# Mutating a nanobody against a bacterial RNase H-like domain-containing protein

The target was a bacterial protein annotated as a reverse transcriptase/retrotransposon-derived protein with an RNase H-like domain, and the sequence used may represent just one domain of it. The binder was a 114-residue nanobody, numbered sequentially along its chain rather than by an antibody scheme.

Target sequence: MSIIIDREKYTALMTLIQTSQGYVGSKVQPNGYTLKCSFDTGFACCISRNTRNSNLSVHFENESTDPATHFAILSAIS

Starting nanobody: QVQLQESGGGLVQAGGSLRLSCAASGSLSDNYVAGWYRQAPGKQREFVAISSNVVTLYAGSVKGRFTISRDNAKNTVYLQMNSLEPEDTAVYYCNVNDNNVFYWGQGTQVTVSA

Computed backbone of the complex, before any changes:
């Protein structure tokens, strides 16, 4: 399940991610347009750009491993 | 090098308001990101609000009650907190992200009594 957000939210979202407890690092995925932001719990926030518009797509992996971080990011961007 | 100092915390009754200030000493770029975070005893630090030049994000628990703002002429970031609840009791920290250099204040205590 993904959430569509305006690209202008990217820097604020990355600041939230990088200041969250347990943040490990971010890595561009093999597709070239998905950034996977990983946490030491196994949770990840994945941000994908659309090449045809200014929107970003956000989806999560392993949400149950870090429900507090998942909720914080989801509620900030929804 | 930037140093941040929070002020404006204190004791307030539920339903009341407080305005926190975060004064930066030193130079910030034109595109810095400011934020407020809070930590209650025994809990992890929690995101409250983040402001860039173009967007603002709020934690769901504070939307509609708290407003982050910035006065770049004064190098100061604010958090207006309205309709305060006892659950808002925490130490509040200011943060600035300036070109991936992160600065933190020492915190200011906010206590909301029932």
């Amino acid at each position: 399940m993904s959430i569509i957000i305006d690209r202008e939210k990217y820097t604020a979202l990355m600041t939230l991610i990088q200041t969250s407890q347990g943040y490990v690092g971010s890595k561009v995925q093999p597709n070239g347009y998905t950034l996977k932001c990983s946490f030491d719990t196994g949770f990840a926030c994945c941000i994908s750009r659309n090449t045809r518009n200014s929107n970003l797509s956000v989806h999560f992996e392993n949400e149950s491993t870090d429900p507090a971080t998942h909720f914080a990011i989801l509620s900030a961007i929804s | 090098q930037v140093q941040l100092q929070e002020s404006g915390g204190g004791l307030v009754q539920a339903g009341g308001s407080l305005r926190l200030s975060c004064a930066a000493s030193g130079s910030l770029s034109d595109n810095y990101v400011a934020g407020w975070y809070r930590q209650a005893p025994g809990k992890q630090r929690e995101f409250v609000a983040i402001s860039s030049n173009v967007v603002t994000l709020y934690a769901g628990s504070v939307k509609g009650r708290f407003t982050i703002s910035r006065d770049n002429a004064k190098n100061t970031v604010y958090l207006q907190m309205n309709s305060l609840e006892p659950e808002d009791t925490a130490v509040y920290y200011c943060n600035v992200n300036d070109n991936n250099v992160f600065y933190w204040g020492q915190g200011t205590q906010v206590t909301v009594s029932a």

The site was mostly helical, taking in the target's stretch from Glu8 to Thr19 and its Ala72, Ser75 and Ala76, with Gln21 and Ser78 in loops. In the starting model, the nanobody's CDR2 lay over target Glu8, Lys9 and Ala12, while CDR1 and CDR3 met Thr15, Gln18 and Thr19. Framework residues added contacts with target Leu16, Thr19, Gln21 and the C-terminal end.

All structures and binding outcomes here were predicted by computer, and none was measured. Each design was made from, and compared with, the best one so far, called the working design, which at first was the starting nanobody.

1. Mutating leucine 57 to arginine and tyrosine 58 to tryptophan, both in CDR2, seemed to diminish predicted affinity greatly. The binder's Leu57 had packed against target Lys9, Ala12 and Ala76, while Tyr58 only grazed Ser75 and Ala76. The variant could not be placed reliably. A positive charge on a largely nonpolar patch beside a lysine was a plausible cause, but the bulkier tryptophan could also have contributed. Both mutations were dropped.

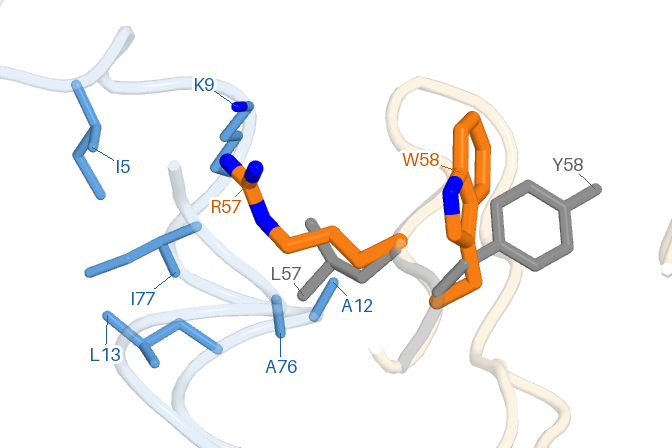
Leucine 57 to arginine and tyrosine 58 to tryptophan, overlaid on the earlier pose near target Lys9, Ala12 and Ala76, with old side chains gray, new ones orange and target residues blue. The close-ups each come from a single predicted structure, whose polar contacts are dashed; the text goes by what most predictions agree on, which may be fewer bonds.

2. For valine 55 to glutamate in CDR2, the computed verdict was strongly detrimental. The binder's Val55 had rested on target Glu8 and Lys9, and with glutamate no dependable binding mode emerged. An acid might have paired with Lys9, but it probably brought too much length, and an unwelcome charge, close to Glu8. Valine stayed.

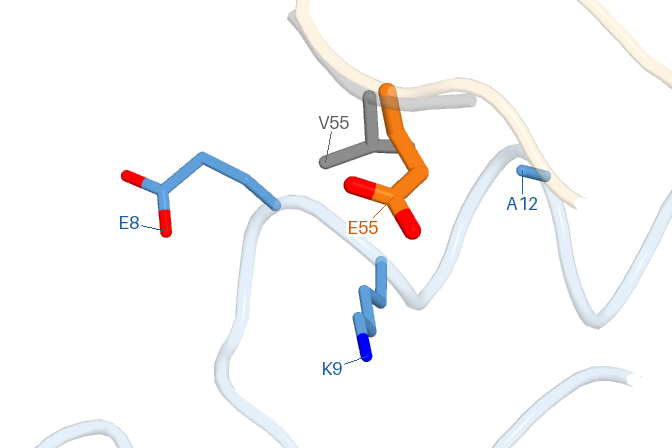
Valine 55 to glutamate, with target Glu8, Lys9 and Ala12.

3. In this model, serine 52 to aspartate with valine 54 to lysine left the binder better at binding the target. Both positions lay in CDR2. Ser52 had made no consistent contact, whereas Asp52 brushed target Glu8, Thr11 and Ala12. Lys54 packed against target Glu8, as valine had. Opposite charges could have helped there, but no salt bridge was seen, and neither mutation could be credited alone. This became the working design.

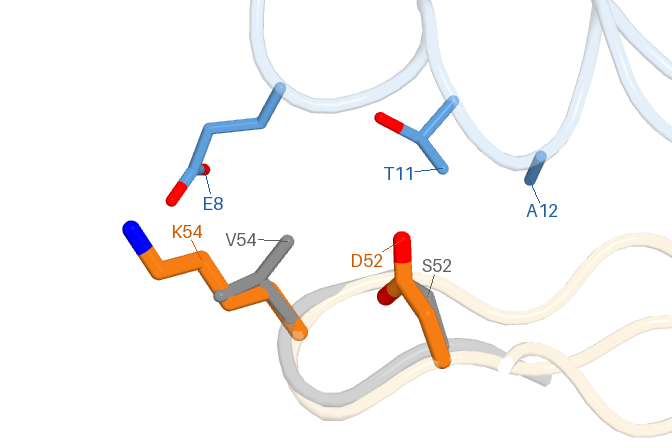
Serine 52 to aspartate and valine 54 to lysine, with target Glu8, Thr11 and Ala12.

4. With threonine 56 to glutamate in CDR2 and asparagine 97 to glycine in CDR3, the modelled complex seemed far more loosely bound. The binder's Thr56 had no regular partner, but Asn97 had hydrogen-bonded to target Thr15. The variant had no trustworthy pose. Glycine cannot supply that side-chain bond and makes a loop more flexible, which may explain the loss, although the new glutamate could share the blame. Neither was kept.

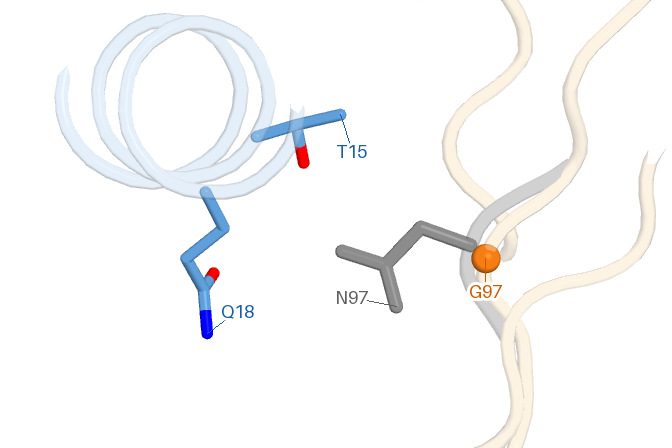
Asparagine 97 to glycine, overlaid on the earlier pose beside target Thr15 and Gln18.

5. The pairing of leucine 57 to valine and tyrosine 58 to phenylalanine was predicted to be a strongly affinity-reducing change. In the working design, Leu57 lay on target Ala12 and Ala76, but the shorter valine reached only Ala76. Phe58 still grazed target Ser75 but no longer Ala76, and the binder's Ile50 lost its packing on Thr15. Together the mutations appeared to thin the nonpolar contact layer, and both were discarded.

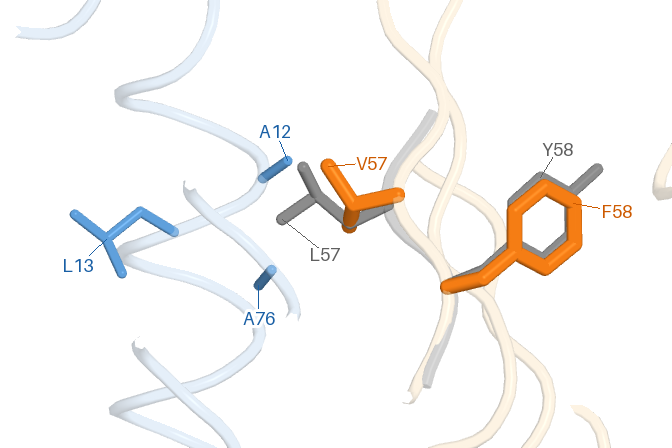
Leucine 57 to valine and tyrosine 58 to phenylalanine, with target Ala12, Leu13 and Ala76.

6. Asparagine 100 to threonine in CDR3 seemed to cut predicted affinity sharply. The binder's Asn100 had made only glancing contact with target Gln18, yet the variant could not be docked with confidence. So light a contact did not explain the result. Asparagine tolerates backbone turns that the branched threonine disfavors, so loop shape may have been responsible. Asn100 was retained.

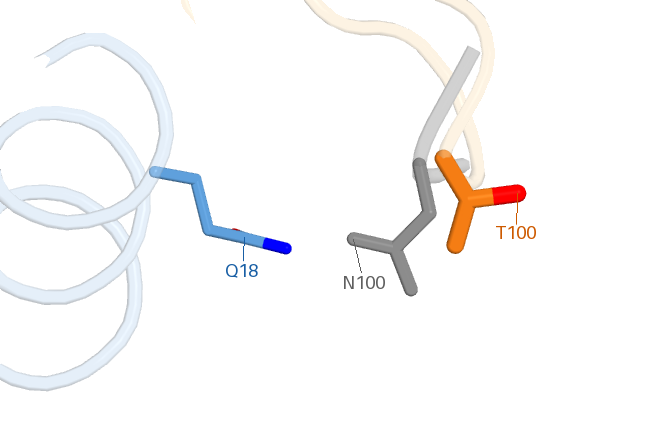
Asparagine 100 to threonine, overlaid on the earlier pose beside target Gln18.

7. Valine 55 to histidine with tyrosine 58 to lysine drew a heavily unfavorable computed verdict. His55 kept valine's packing on target Glu8 and Lys9 and added a hydrogen bond to the Glu8 backbone. Lys58 skimmed target Ser75 and Ala76 much as tyrosine had. These contacts did not account for the decline, which might have come from crowding at position 55 or from losing the ring at 58. The working design was unchanged.

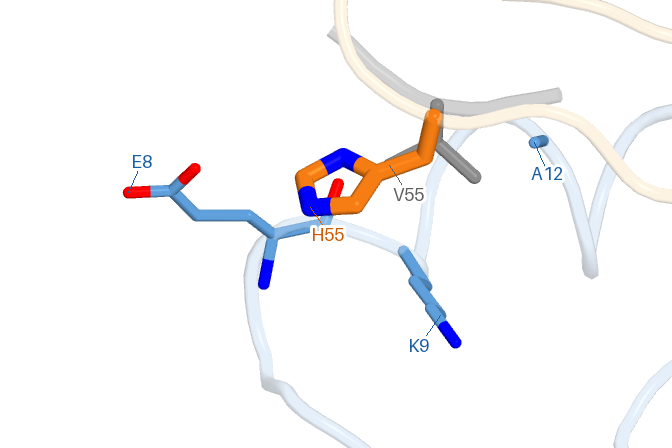
Valine 55 to histidine, with target Glu8, Lys9 and Ala12.

8. In the model, valine 55 to alanine left the binder much better at binding the target. Ala55 gave up the contact with target Glu8 and kept the one with Lys9. Elsewhere, the binder's Leu57 gained packing on target Leu13, and framework Lys63 recovered a hydrogen bond to the Ser78 backbone that had been present at the start. The smaller side chain probably let CDR2 settle closer to the helix, showing how trimming one residue can improve its neighbors' fit. Ala55 joined Asp52 and Lys54 in the working design.

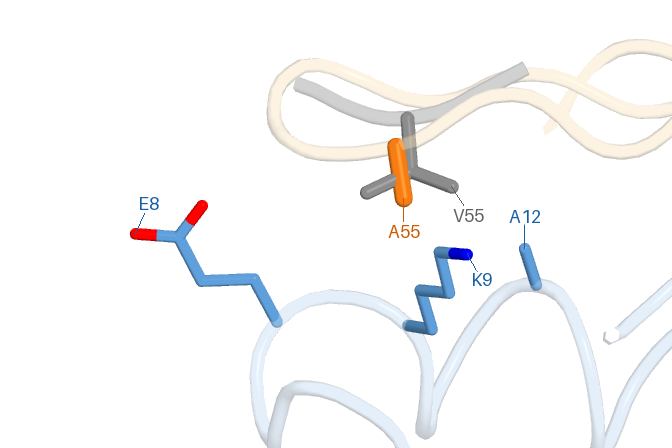
Valine 55 to alanine, with target Glu8, Lys9 and Ala12.

9. With leucine 57 to methionine, the predicted complex seemed much less tightly bound. The binder's Leu57 had been nestled against target Ala12, Leu13 and Ala76, and the methionine variant gave no reliable pose. Methionine is similarly hydrophobic but unbranched and more flexible, so this patch apparently depended on shape as well as nonpolar character. Leucine stayed.

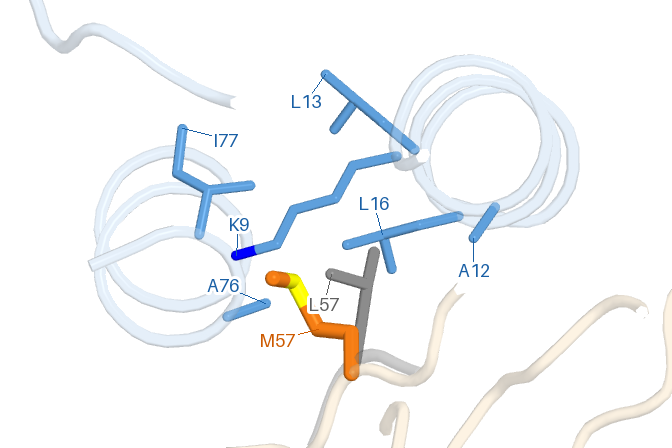
Leucine 57 to methionine, overlaid on the earlier pose near target Ala12, Leu13, Leu16 and Ala76.

10. Aspartate 52 to threonine was, by computation, a severely affinity-reducing change. The binder's Asp52 had lightly touched target Thr11 and Ala12. In the variant the nanobody shifted, and Thr52 packed against target Ser78 in another part of the site. That new contact therefore reflected a different pose rather than a local gain. Aspartate may have helped hold CDR2 in its shape or orientation, and it was kept.

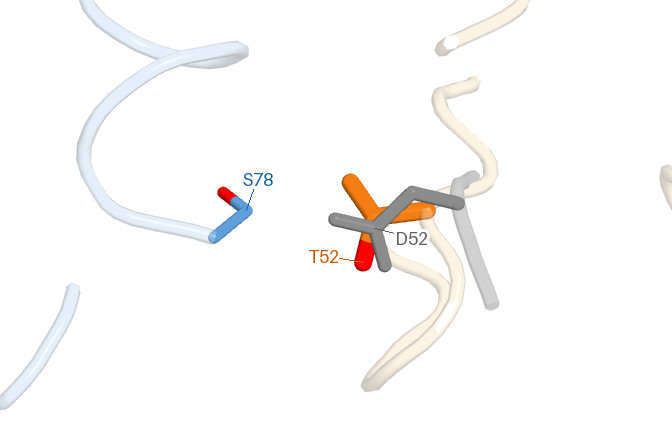
Aspartate 52 to threonine, with the earlier binder overlaid on the new pose beside target Ser78.

11. Lysine 54 to serine seemed to leave predicted affinity essentially intact. The binder's Ser54 packed against target Glu8 just as lysine had, despite being short and uncharged. A positive charge was thus apparently unnecessary here. This hinted that the gain in design 3 owed more to Asp52, or to removing valine, than to charge pairing. With nothing gained, the working design kept Lys54.

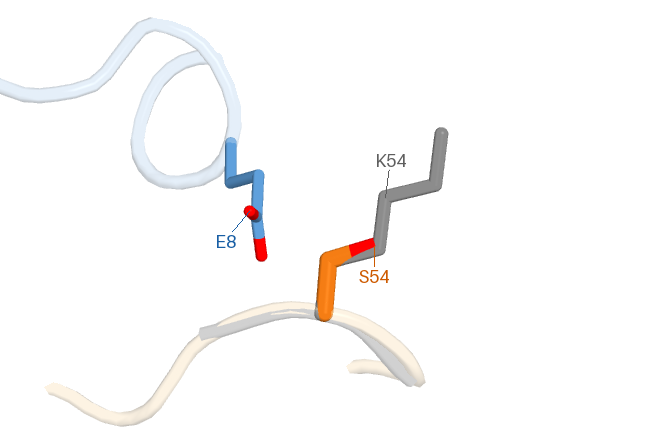
Lysine 54 to serine, with target Glu8.

12. For alanine 55 to tyrosine, the modelled verdict was highly detrimental. The binder's Tyr55 preserved the packing on target Lys9 and added a hydrogen bond to it. As with histidine in design 7, an extra bond accompanied a poorer result. The likeliest reading across all the variants at this position was that space was tight and bulk cost more than a polar contact repaid. Alanine remained.

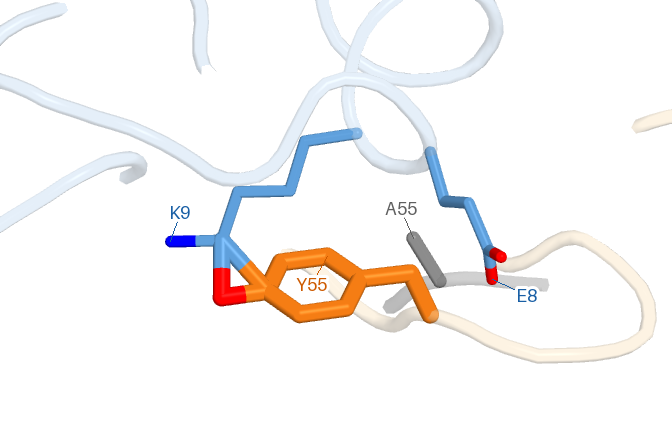
Alanine 55 to tyrosine, with target Glu8 and Lys9.

13. Isoleucine 50 to aspartate in CDR2, with phenylalanine 102 to leucine in CDR3, left the modelled binder far worse at binding the target. Ile50 had covered target Ala12, Thr15 and Leu16, and Phe102 had lain against Gln18 and Thr19. No credible pose was found for the variant. Burying a carboxylate on a mostly nonpolar helix face is usually costly, but this pair could not separate that cost from the loss of the ring. Both were set aside.

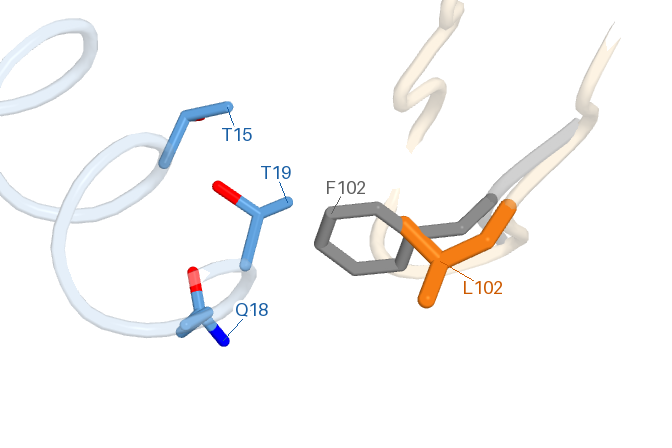
Phenylalanine 102 to leucine, from the double mutant, overlaid on the earlier pose near target Thr15, Gln18 and Thr19.

14. With phenylalanine 102 to histidine, the computed complex seemed more loosely bound. The binder's His102 hydrogen-bonded to target Gln18 but lost phenylalanine's packing on Gln18 and Thr19. Although both target residues are polar, their carbon atoms offer a surface for a broad nonpolar ring, and the smaller, polar ring apparently made a poor substitute. Phe102 stayed.

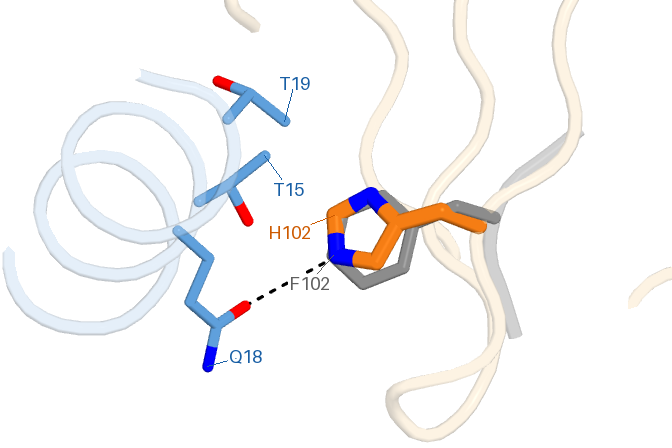
Phenylalanine 102 to histidine, with target Thr15, Gln18 and Thr19.

15. Combining isoleucine 50 to valine with asparagine 100 to glutamine was expected to reduce affinity drastically. The variant could not be positioned with any certainty. Valine would offer less surface than the binder's Ile50 to target Ala12, Thr15 and Leu16, while glutamine lengthened the side chain near Gln18. Position 100 had already proved sensitive in design 6, so either conservative mutation could have been responsible. Neither was carried forward.

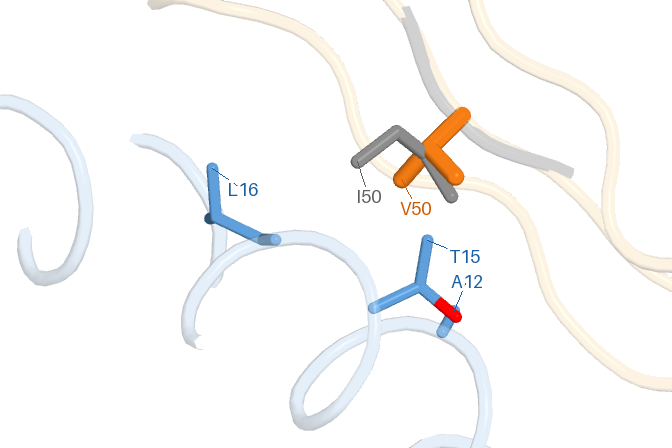
Isoleucine 50 to valine, overlaid on the earlier pose near target Ala12, Thr15 and Leu16.

16. Leucine 57 to phenylalanine with phenylalanine 102 to glutamine seemed to weaken predicted affinity substantially. The binder's Phe57 retained leucine's contacts and also reached target Lys9 and Ile77. Across the interface, however, Gln102 left target Gln18 and merely grazed Thr19, and the binder's Asn97 lost its hydrogen bond to Thr15. Broader packing in CDR2 did not rescue the design, though whether Phe57 itself helped or hurt remained unknown. Both mutations were dropped.

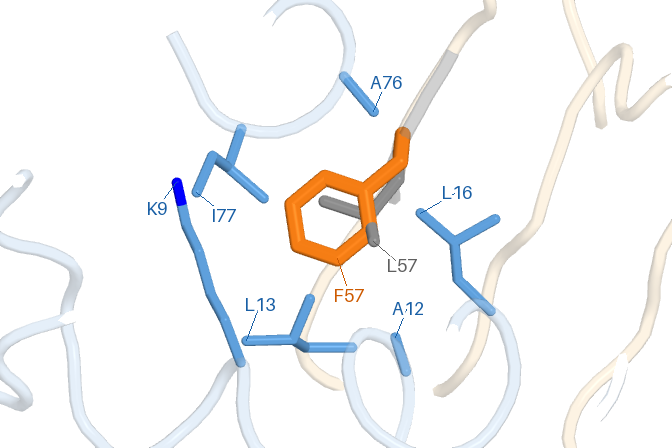
Leucine 57 to phenylalanine, with target Lys9, Ala12, Leu13, Ala76 and Ile77.

17. For phenylalanine 102 to leucine alone, the computed verdict was detrimental. The binder's Leu102 still packed on target Thr19 but no longer on Gln18, and the bond from Asn97 to target Thr15 again disappeared. The phenyl ring may have both covered the helix and steadied CDR3. This loss was milder than in design 13, suggesting that Asp50 had added damage of its own there. The working design stood.

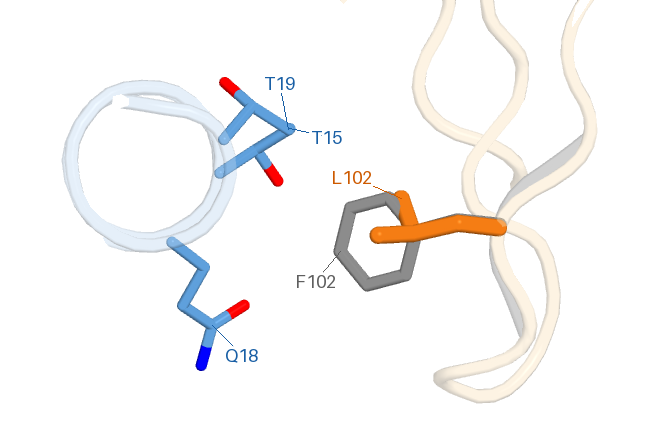
Phenylalanine 102 to leucine, with target Thr15, Gln18 and Thr19.

The best overall was design 8, which carried serine 52 to aspartate, valine 54 to lysine and valine 55 to alanine, all in CDR2. It was predicted to bind far better than the starting nanobody, and its interface was modelled with confidence.

Final nanobody: QVQLQESGGGLVQAGGSLRLSCAASGSLSDNYVAGWYRQAPGKQREFVAISDNKATLYAGSVKGRFTISRDNAKNTVYLQMNSLEPEDTAVYYCNVNDNNVFYWGQGTQVTVSA

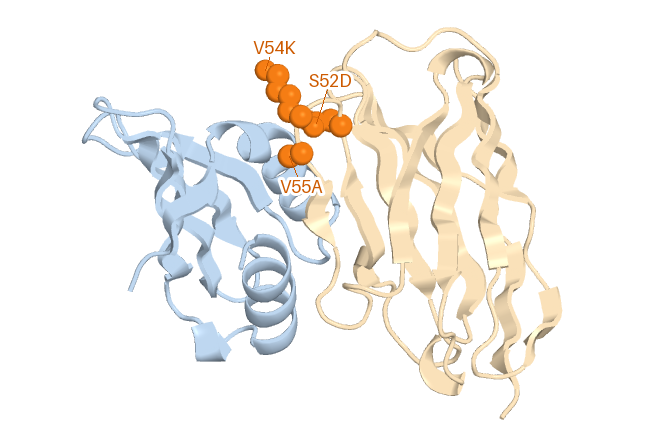
The whole final complex, with the target pale blue, the binder pale orange and the side chains that differ from the start shown as orange spheres.

For this target, the predictions favored a close-fitting nonpolar core, with the binder's Ile50 on target Ala12, Thr15 and Leu16, and Leu57 on Ala12, Leu13 and Ala76. In CDR3 they favored a phenyl ring at 102 across target Gln18 and Thr19, and the designs that did best kept Asn97 bonded to Thr15. Around these lay binder contacts that were never mutated: Val33 on target Thr15, Tyr37 and Trp104 on Thr19, Gln44 on Gln21, Phe47 on Leu16 and Ala76, and Lys63 on the backbone of Ser75 and Ser78.

At the edge of the site, the predictions favored a very small side chain at binder position 55, beside target Lys9, and accepted either lysine or serine at 54. They preferred Asp52 and Asn100 to threonine, although both made only light contact. They argued against bulk or an acid at 55 and against trading nonpolar packing for a hydrogen bond. Charges at 50 or 57 and replacements for Tyr58 also fared badly, though these were only tried alongside other mutations.